A lone tyrosine, set among asparagines, charged side chains and small hydrophobic patches, marks a mostly helical site on S-adenosylmethionine decarboxylase proenzyme from Alphaproteobacteria. This protein is our target, and the binder is a helical miniprotein of 89 residues.

Target sequence: MNFLNKKNIIQNIEEYDLKDFKKNDYWGMHLIVDMENCKKRLIQDKDNIYNFSKNLVATIEMKPFGEPIIEYFATDNPKAAGFSLIQLIETSNISAHFADNSQSVFLDVFSCKSFIPKKVVEVAKNYFMPKKTTSKIILRGVE

Starting binder: NEDVDDLAHMANNTVFAAQLLYGAKYPATKKVKKLLKKLIKVIAKDYKEELFDEYEDFLQAVFDAVIASEEGLKEAVEAVEEYIAELEQ

This is the structural model for those sequences.
Amino acid sequence: MNFLNKKNIIQNIEEYDLKDFKKNDYWGMHLIVDMENCKKRLIQDKDNIYNFSKNLVATIEMKPFGEPIIEYFATDNPKAAGFSLIQLIETSNISAHFADNSQSVFLDVFSCKSFIPKKVVEVAKNYFMPKKTTSKIILRGVE
Amino acid sequence: NEDVDDLAHMANNTVFAAQLLYGAKYPATKKVKKLLKKLIKVIAKDYKEELFDEYEDFLQAVFDAVIASEEGLKEAVEAVEEYIAELEQ
Repeated sequence: MNFLNKKNIIQNIEEYDLKDFKKNDYWGMHLIVDMENCKKRLIQDKDNIYNFSKNLVATIEMKPFGEPIIEYFATDNPKAAGFSLIQLIETSNISAHFADNSQSVFLDVFSCKSFIPKKVVEVAKNYFMPKKTTSKIILRGVE
Repeated sequence: NEDVDDLAHMANNTVFAAQLLYGAKYPATKKVKKLLKKLIKVIAKDYKEELFDEYEDFLQAVFDAVIASEEGLKEAVEAVEEYIAELEQ
């Protein structure tokens, strides 16, 4: 049995007021962004992914902790083949996986400091040019 | 041409960063947008494959400056203007 539509899950990021994040004393904000039909050349370009990480961290006003880690790996599962990104930030982390065959991006931004989810989506769209984007917010720590 | 498309993508990312960080209507943002579009056109008009690494390194430096600060954006404007002049001589 699963629990449907918990109050800490925001399906429409445009409707979430960041003042409610502070008011409700959640520990952290987790934004999940899924992108489909991205330009394959952009998700396979390590330098493009590097610059994405730098732009995103600056845009959401976070402080990076070290350089982004970007690794390509081939697996026995072709669905998983592609780059992965990990960028530590002082308030938690950013991670993403770029799937070559499906031309998909799976992006996670997690921070105990609030950020504007719309800005994250705008940066990701600019760098990877998807045809479809979905996102949601999971508020962490307290319901 | 894929090389020129790659350089144009870098330039577009820099303009986008400037707009998000400093505002689309900020004078230096408008100026860097105009200058970067001109730079790509100058490069494309007489594209020299042997200079690709130089073009790429320059555009990366411009991006890094814009990301770093508002002063970095202003410095980038001057640098792009000077580089265009060098290429057009």

All structures and outcomes here are computed, and none has been tested by experiment. Each variant carries replacements in the binder and is compared with the reference, the best design so far.

Binder N13, on helix 1, hydrogen-bonds to target N126 and rests against that tyrosine, Y127. Will N13S let the binder engage the target more strongly?

Result: No, about as strongly in the prediction, so N13 stays. The variant cannot be placed reliably, leaving serine's contacts unknown.

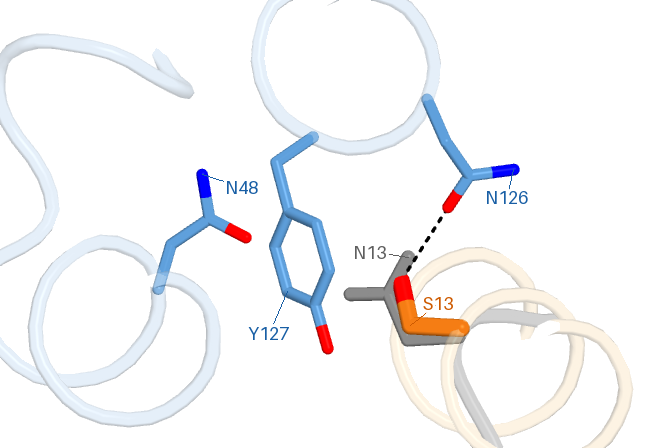
N13S beside target N48, N126 and Y127, with the old side chain gray, the new one orange and target residues blue. In every panel, a dashed line is a polar contact in that particular model; the text follows the consensus of the predictions, so the two can differ.

Binder Q60, on helix 3, hydrogen-bonds to target N51. If Q60T were made, would binding suffer?

Result: Yes, predicted binding suffers. No dependable pose emerges, but threonine may be too short to reach the same partner.

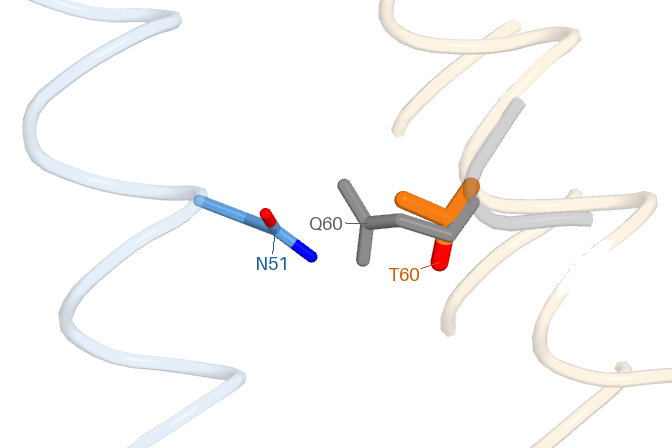
Q60T beside target N51.

Q60R trades that same hydrogen-bonding amide for a long, positive side chain. Where does this variant land relative to the reference?

Result: Below it, as modelled. Its placement is uncertain, though length alone appears insufficient here.

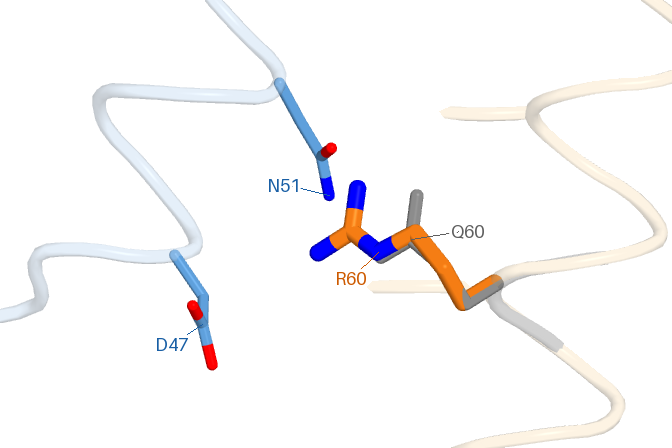
Q60R, laid onto the earlier design's pose, with target D47 and N51.

Would Q60K, offering target N51 a flexible amine in place of the amide, bind better or worse than the reference?

Result: Worse, by prediction, and again without a trustworthy pose. Lysine donates hydrogen bonds but cannot accept them as glutamine does, which may matter.

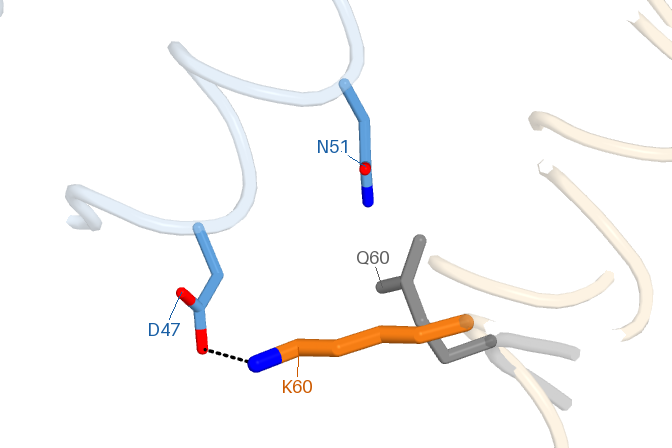
Q60K near target D47 and N51.

Will Q60P, which puts a rigid ring at this position facing target N51, strengthen engagement?

Result: No, weaker binding is expected, and Q60 stays. The pose is unresolved, but proline lacks the amide and probably disturbs the helix too.

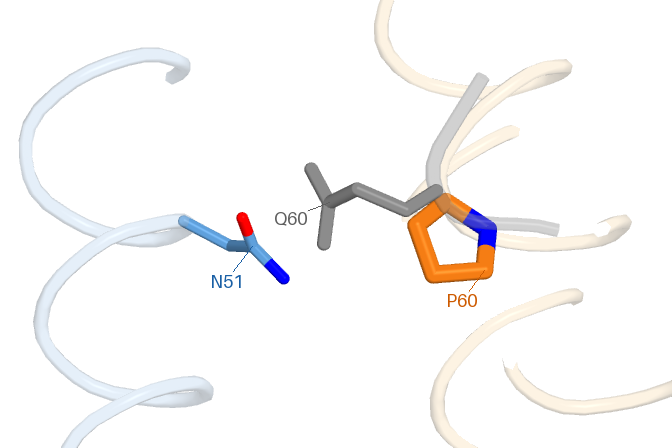
Q60P beside target N51.

Binder V62, also on helix 3, makes no steady contact with the target. Would binding suffer with V62S?

Result: No, predicted binding actually improves greatly, and V62S is carried forward. Serine makes no steady contact either, so the contacts do not explain the gain.

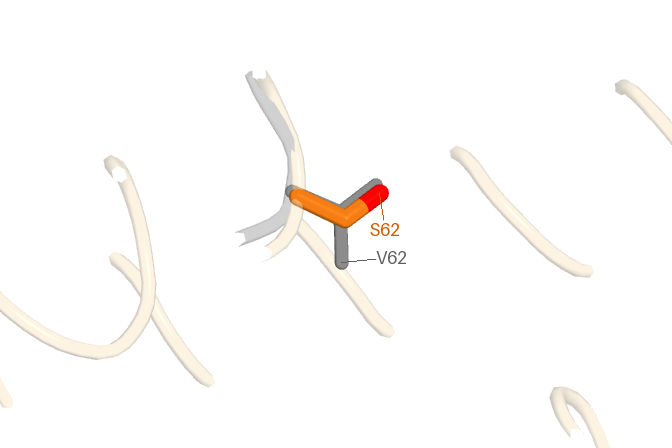
V62S, with no target residue near enough to draw.

Binder M10, on helix 1, likewise has no lasting target partner. Where does M10H land relative to the reference?

Result: Above it in the prediction, so M10H is kept. Histidine hydrogen-bonds to target N51, plausibly helping by giving that amide another polar partner.

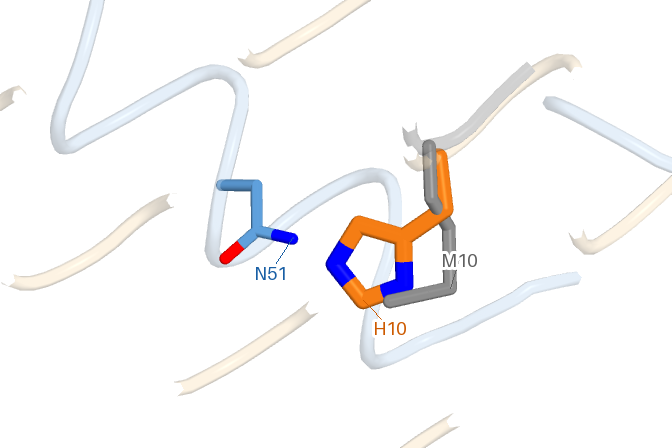
M10H beside target N51.

The ring of binder F63, on helix 3, lies against target N51. Would F63I bind better or worse than the reference?

Result: Far worse, as computed, with no reliable pose. A branched aliphatic group probably cannot reproduce a flat ring's fit against the amide.

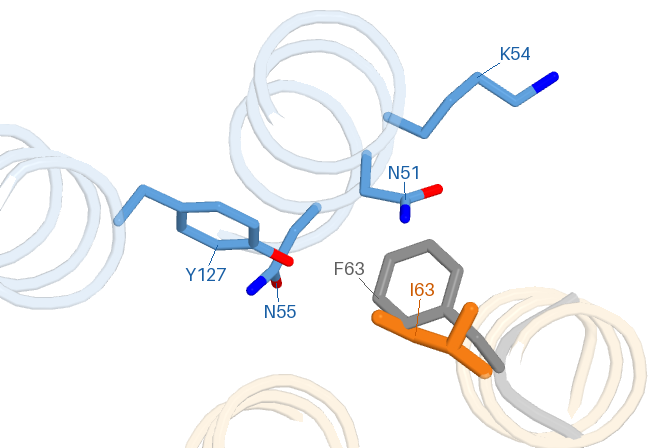
F63I among target N51, K54, N55 and Y127.

Binder F16, on helix 1, nestles against target V123 and N126, while binder V80, on helix 4, has no steady target contact. Will F16N/V80I engage the target more strongly?

Result: No, far less strongly in the model. Binder N16 hydrogen-bonds to target E122 and N126, but binder H10 loses target N51 and binder I67 loses target K54. Removing the ring is a likely cause, though V80I may contribute.

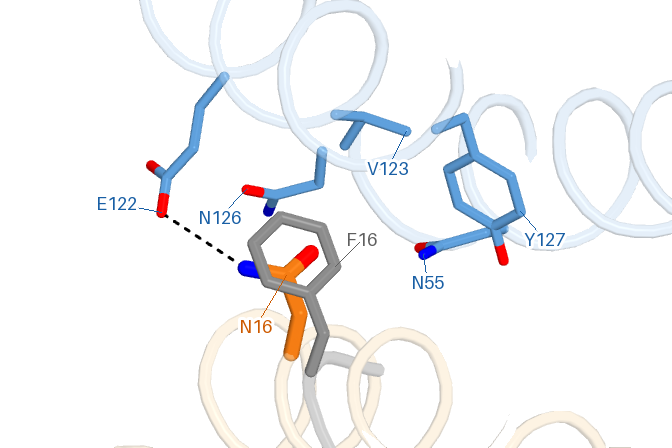
F16N among target N55, E122, V123, N126 and Y127.

Binder D6, on helix 1, forms a salt bridge with target R41, and binder F16 covers target V123 and N126. If D6Q/F16Y were made, would binding suffer?

Result: Yes, predicted binding suffers badly. Glutamine gives up the salt bridge and only grazes target D45, while tyrosine keeps the packing and hydrogen-bonds to the backbone of target E122. Either replacement could be responsible.

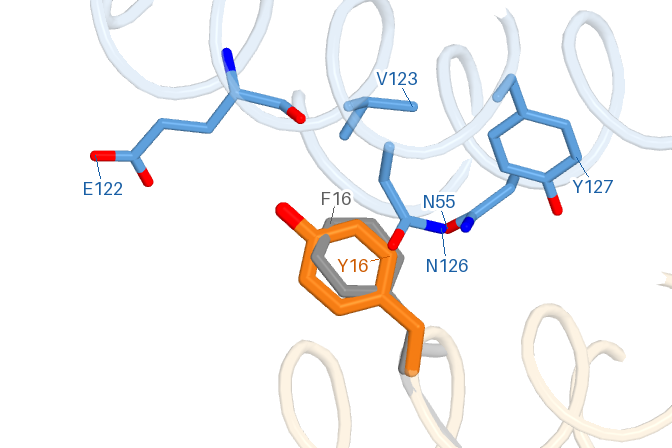
F16Y among target N55, E122, V123, N126 and Y127.

Binder L20, on helix 1, just brushes target T59, E122 and V123, one turn from where binder F16 meets target V123 and N126. Where does F16N/L20I land?

Result: Far below the reference in predicted binding. Isoleucine settles against target T59 and E122, and asparagine hydrogen-bonds to target N55, but binder H10 again loses its bond. Both F16N variants suggest that polar contacts cannot repay the missing ring, although neither isolates it.

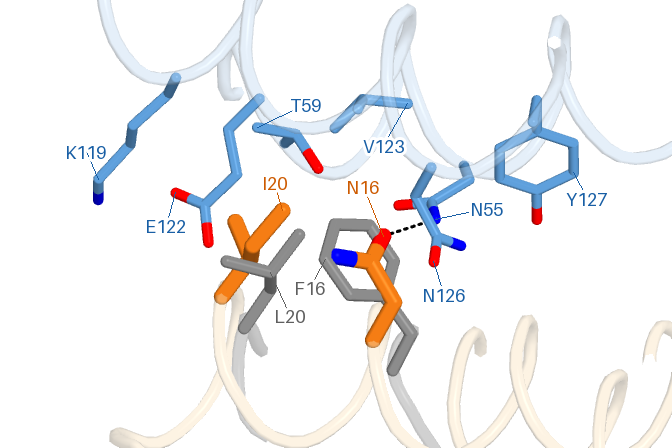
F16N/L20I with target N55, T59, K119, E122, V123, N126 and Y127.

F63M swaps the ring lying on target N51 for a flexible hydrophobic chain. Would it bind better or worse than the reference?

Result: Far worse, by prediction. Methionine still touches target N51, so, taken with F63I, this points to a need for aromatic shape beyond simple hydrophobicity.

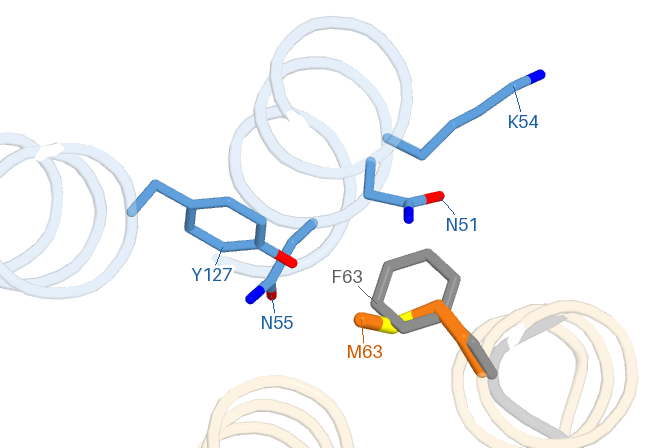
F63M among target N51, K54, N55 and Y127.

Binder E2, on helix 1, lies against target R41 in the starting design but now has no steady contact, and binder L20 still skims target T59, E122 and V123. Will E2F/L20M engage the target more strongly?

Result: Yes, more strongly as modelled, and both replacements are kept. Phenylalanine grazes target R41, methionine rests on target T59, and binder N13 gains a hydrogen bond to target N48. Methionine's flexibility may improve the fit, but the credit cannot be divided.

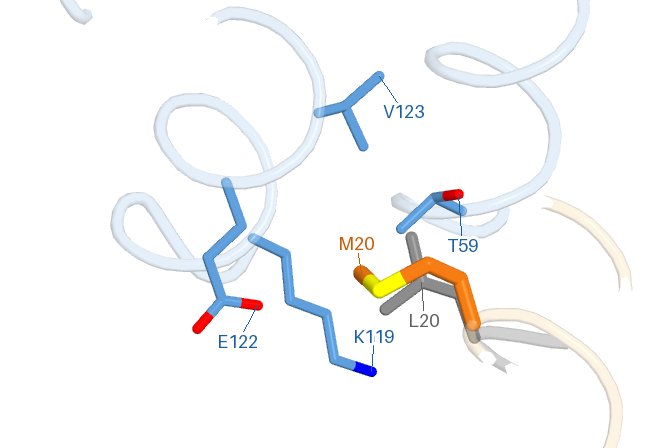
L20M with target T59, K119, E122 and V123.

Binder Q60 still hydrogen-bonds to target N51. Would binding suffer with Q60W?

Result: Yes, it is expected to suffer severely. No convincing pose is found, and the bulky indole may both forfeit the bond and crowd the interface.

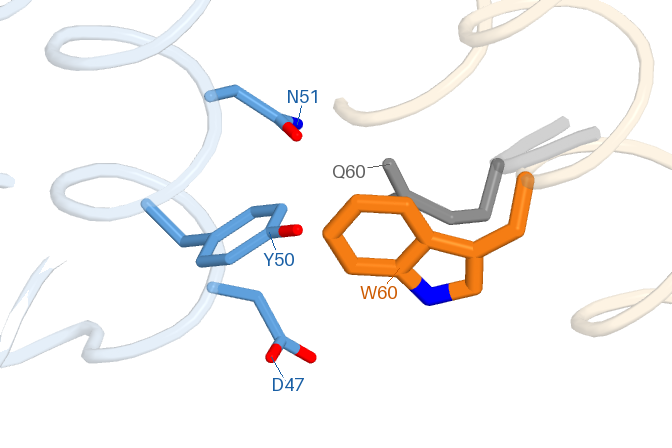
Q60W near target D47, Y50 and N51.

Binder H9, on helix 1, touches target L42 and hydrogen-bonds to target N48, while binder I67, on helix 3, leans on target K54 and N55. Where does H9V/I67W land?

Result: Far below the reference, as computed, with its placement uncertain. Valine cannot make histidine's hydrogen bond and tryptophan may be too large, but their effects cannot be separated.

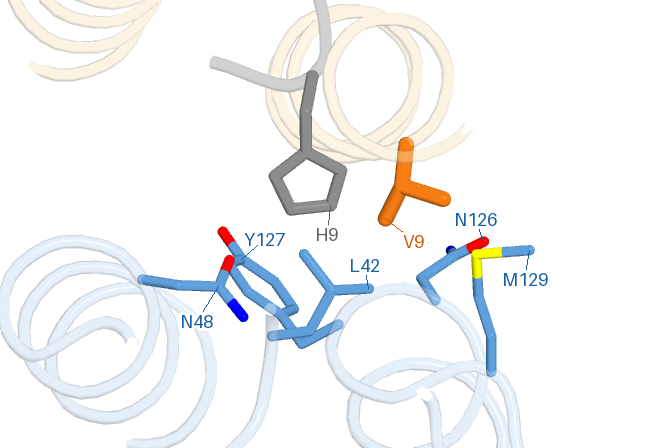
H9V among target L42, N48, N126, Y127 and M129.

H9Y replaces that histidine, in contact with target L42 and N48, with a longer aromatic side chain. Would it bind better or worse than the reference?

Result: Better, by prediction, and H9Y is carried forward. Tyrosine lies against target L42, N48 and M129, hydrogen-bonding to target N48 and the backbone of target Y127. Its added reach apparently outweighs the hydrogen bonds lost from binder N12 to target N126 and from binder N13 to target N48.

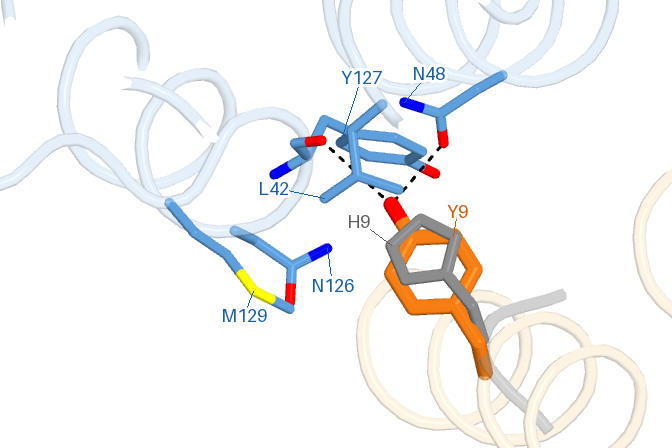
H9Y among target L42, N48, N126, Y127 and M129.

Binder F16 now touches target V123, N126 and Y127. Will F16Y alone let the binder engage more strongly?

Result: No, far less strongly in the prediction. Tyrosine hydrogen-bonds to the backbone of target E122 but no longer rests on target Y127, while binder Y9 loses target M129 and binder M20 loses target K119. Accommodating the hydroxyl may shift the whole helix.

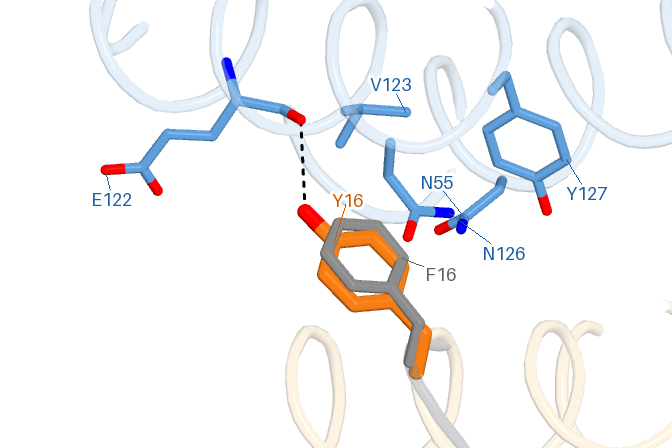
F16Y alone, with target N55, E122, V123, N126 and Y127.

The best design overall is therefore E2F/H9Y/M10H/L20M/V62S. It has a confidently modelled interface and is predicted to bind far better than the start.

Final binder: NFDVDDLAYHANNTVFAAQMLYGAKYPATKKVKKLLKKLIKVIAKDYKEELFDEYEDFLQASFDAVIASEEGLKEAVEAVEEYIAELEQ

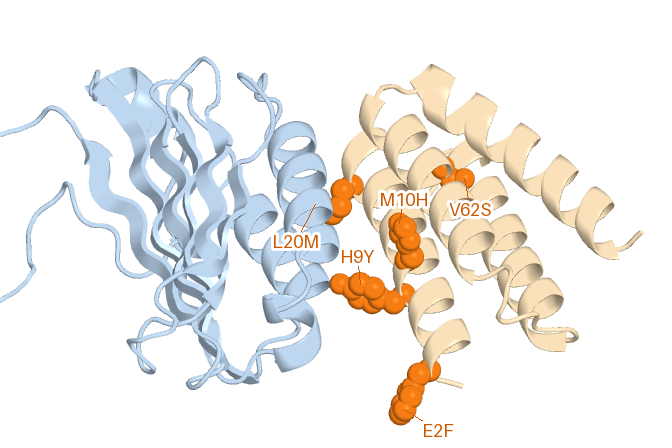
The whole final complex, with the target pale blue, the binder pale orange and side chains that differ from the start as orange spheres.

What, then, does this target want? On binder helix 1, the predictions favor tyrosine at 9, combining packing with hydrogen bonds, and phenylalanine at 16 against target V123, N126 and Y127. The favored design also keeps an acid at 6 for target R41, hydrophobic M20 and L21 over target T59, and a small polar residue at 13, where asparagine and serine fare alike. On binder helix 3, they favor glutamine at 60 and phenylalanine at 63, both addressing target N51, with binder I67 resting on target K54 and N55.

They also favor binder S62, for no reason visible in the contacts, and H10, although its hydrogen bond is not among the final design's steady contacts. They disfavor trading away the amide at binder position 60, making 63 aliphatic, adding a hydroxyl at 16 and, probably, shrinking that ring to a small polar group.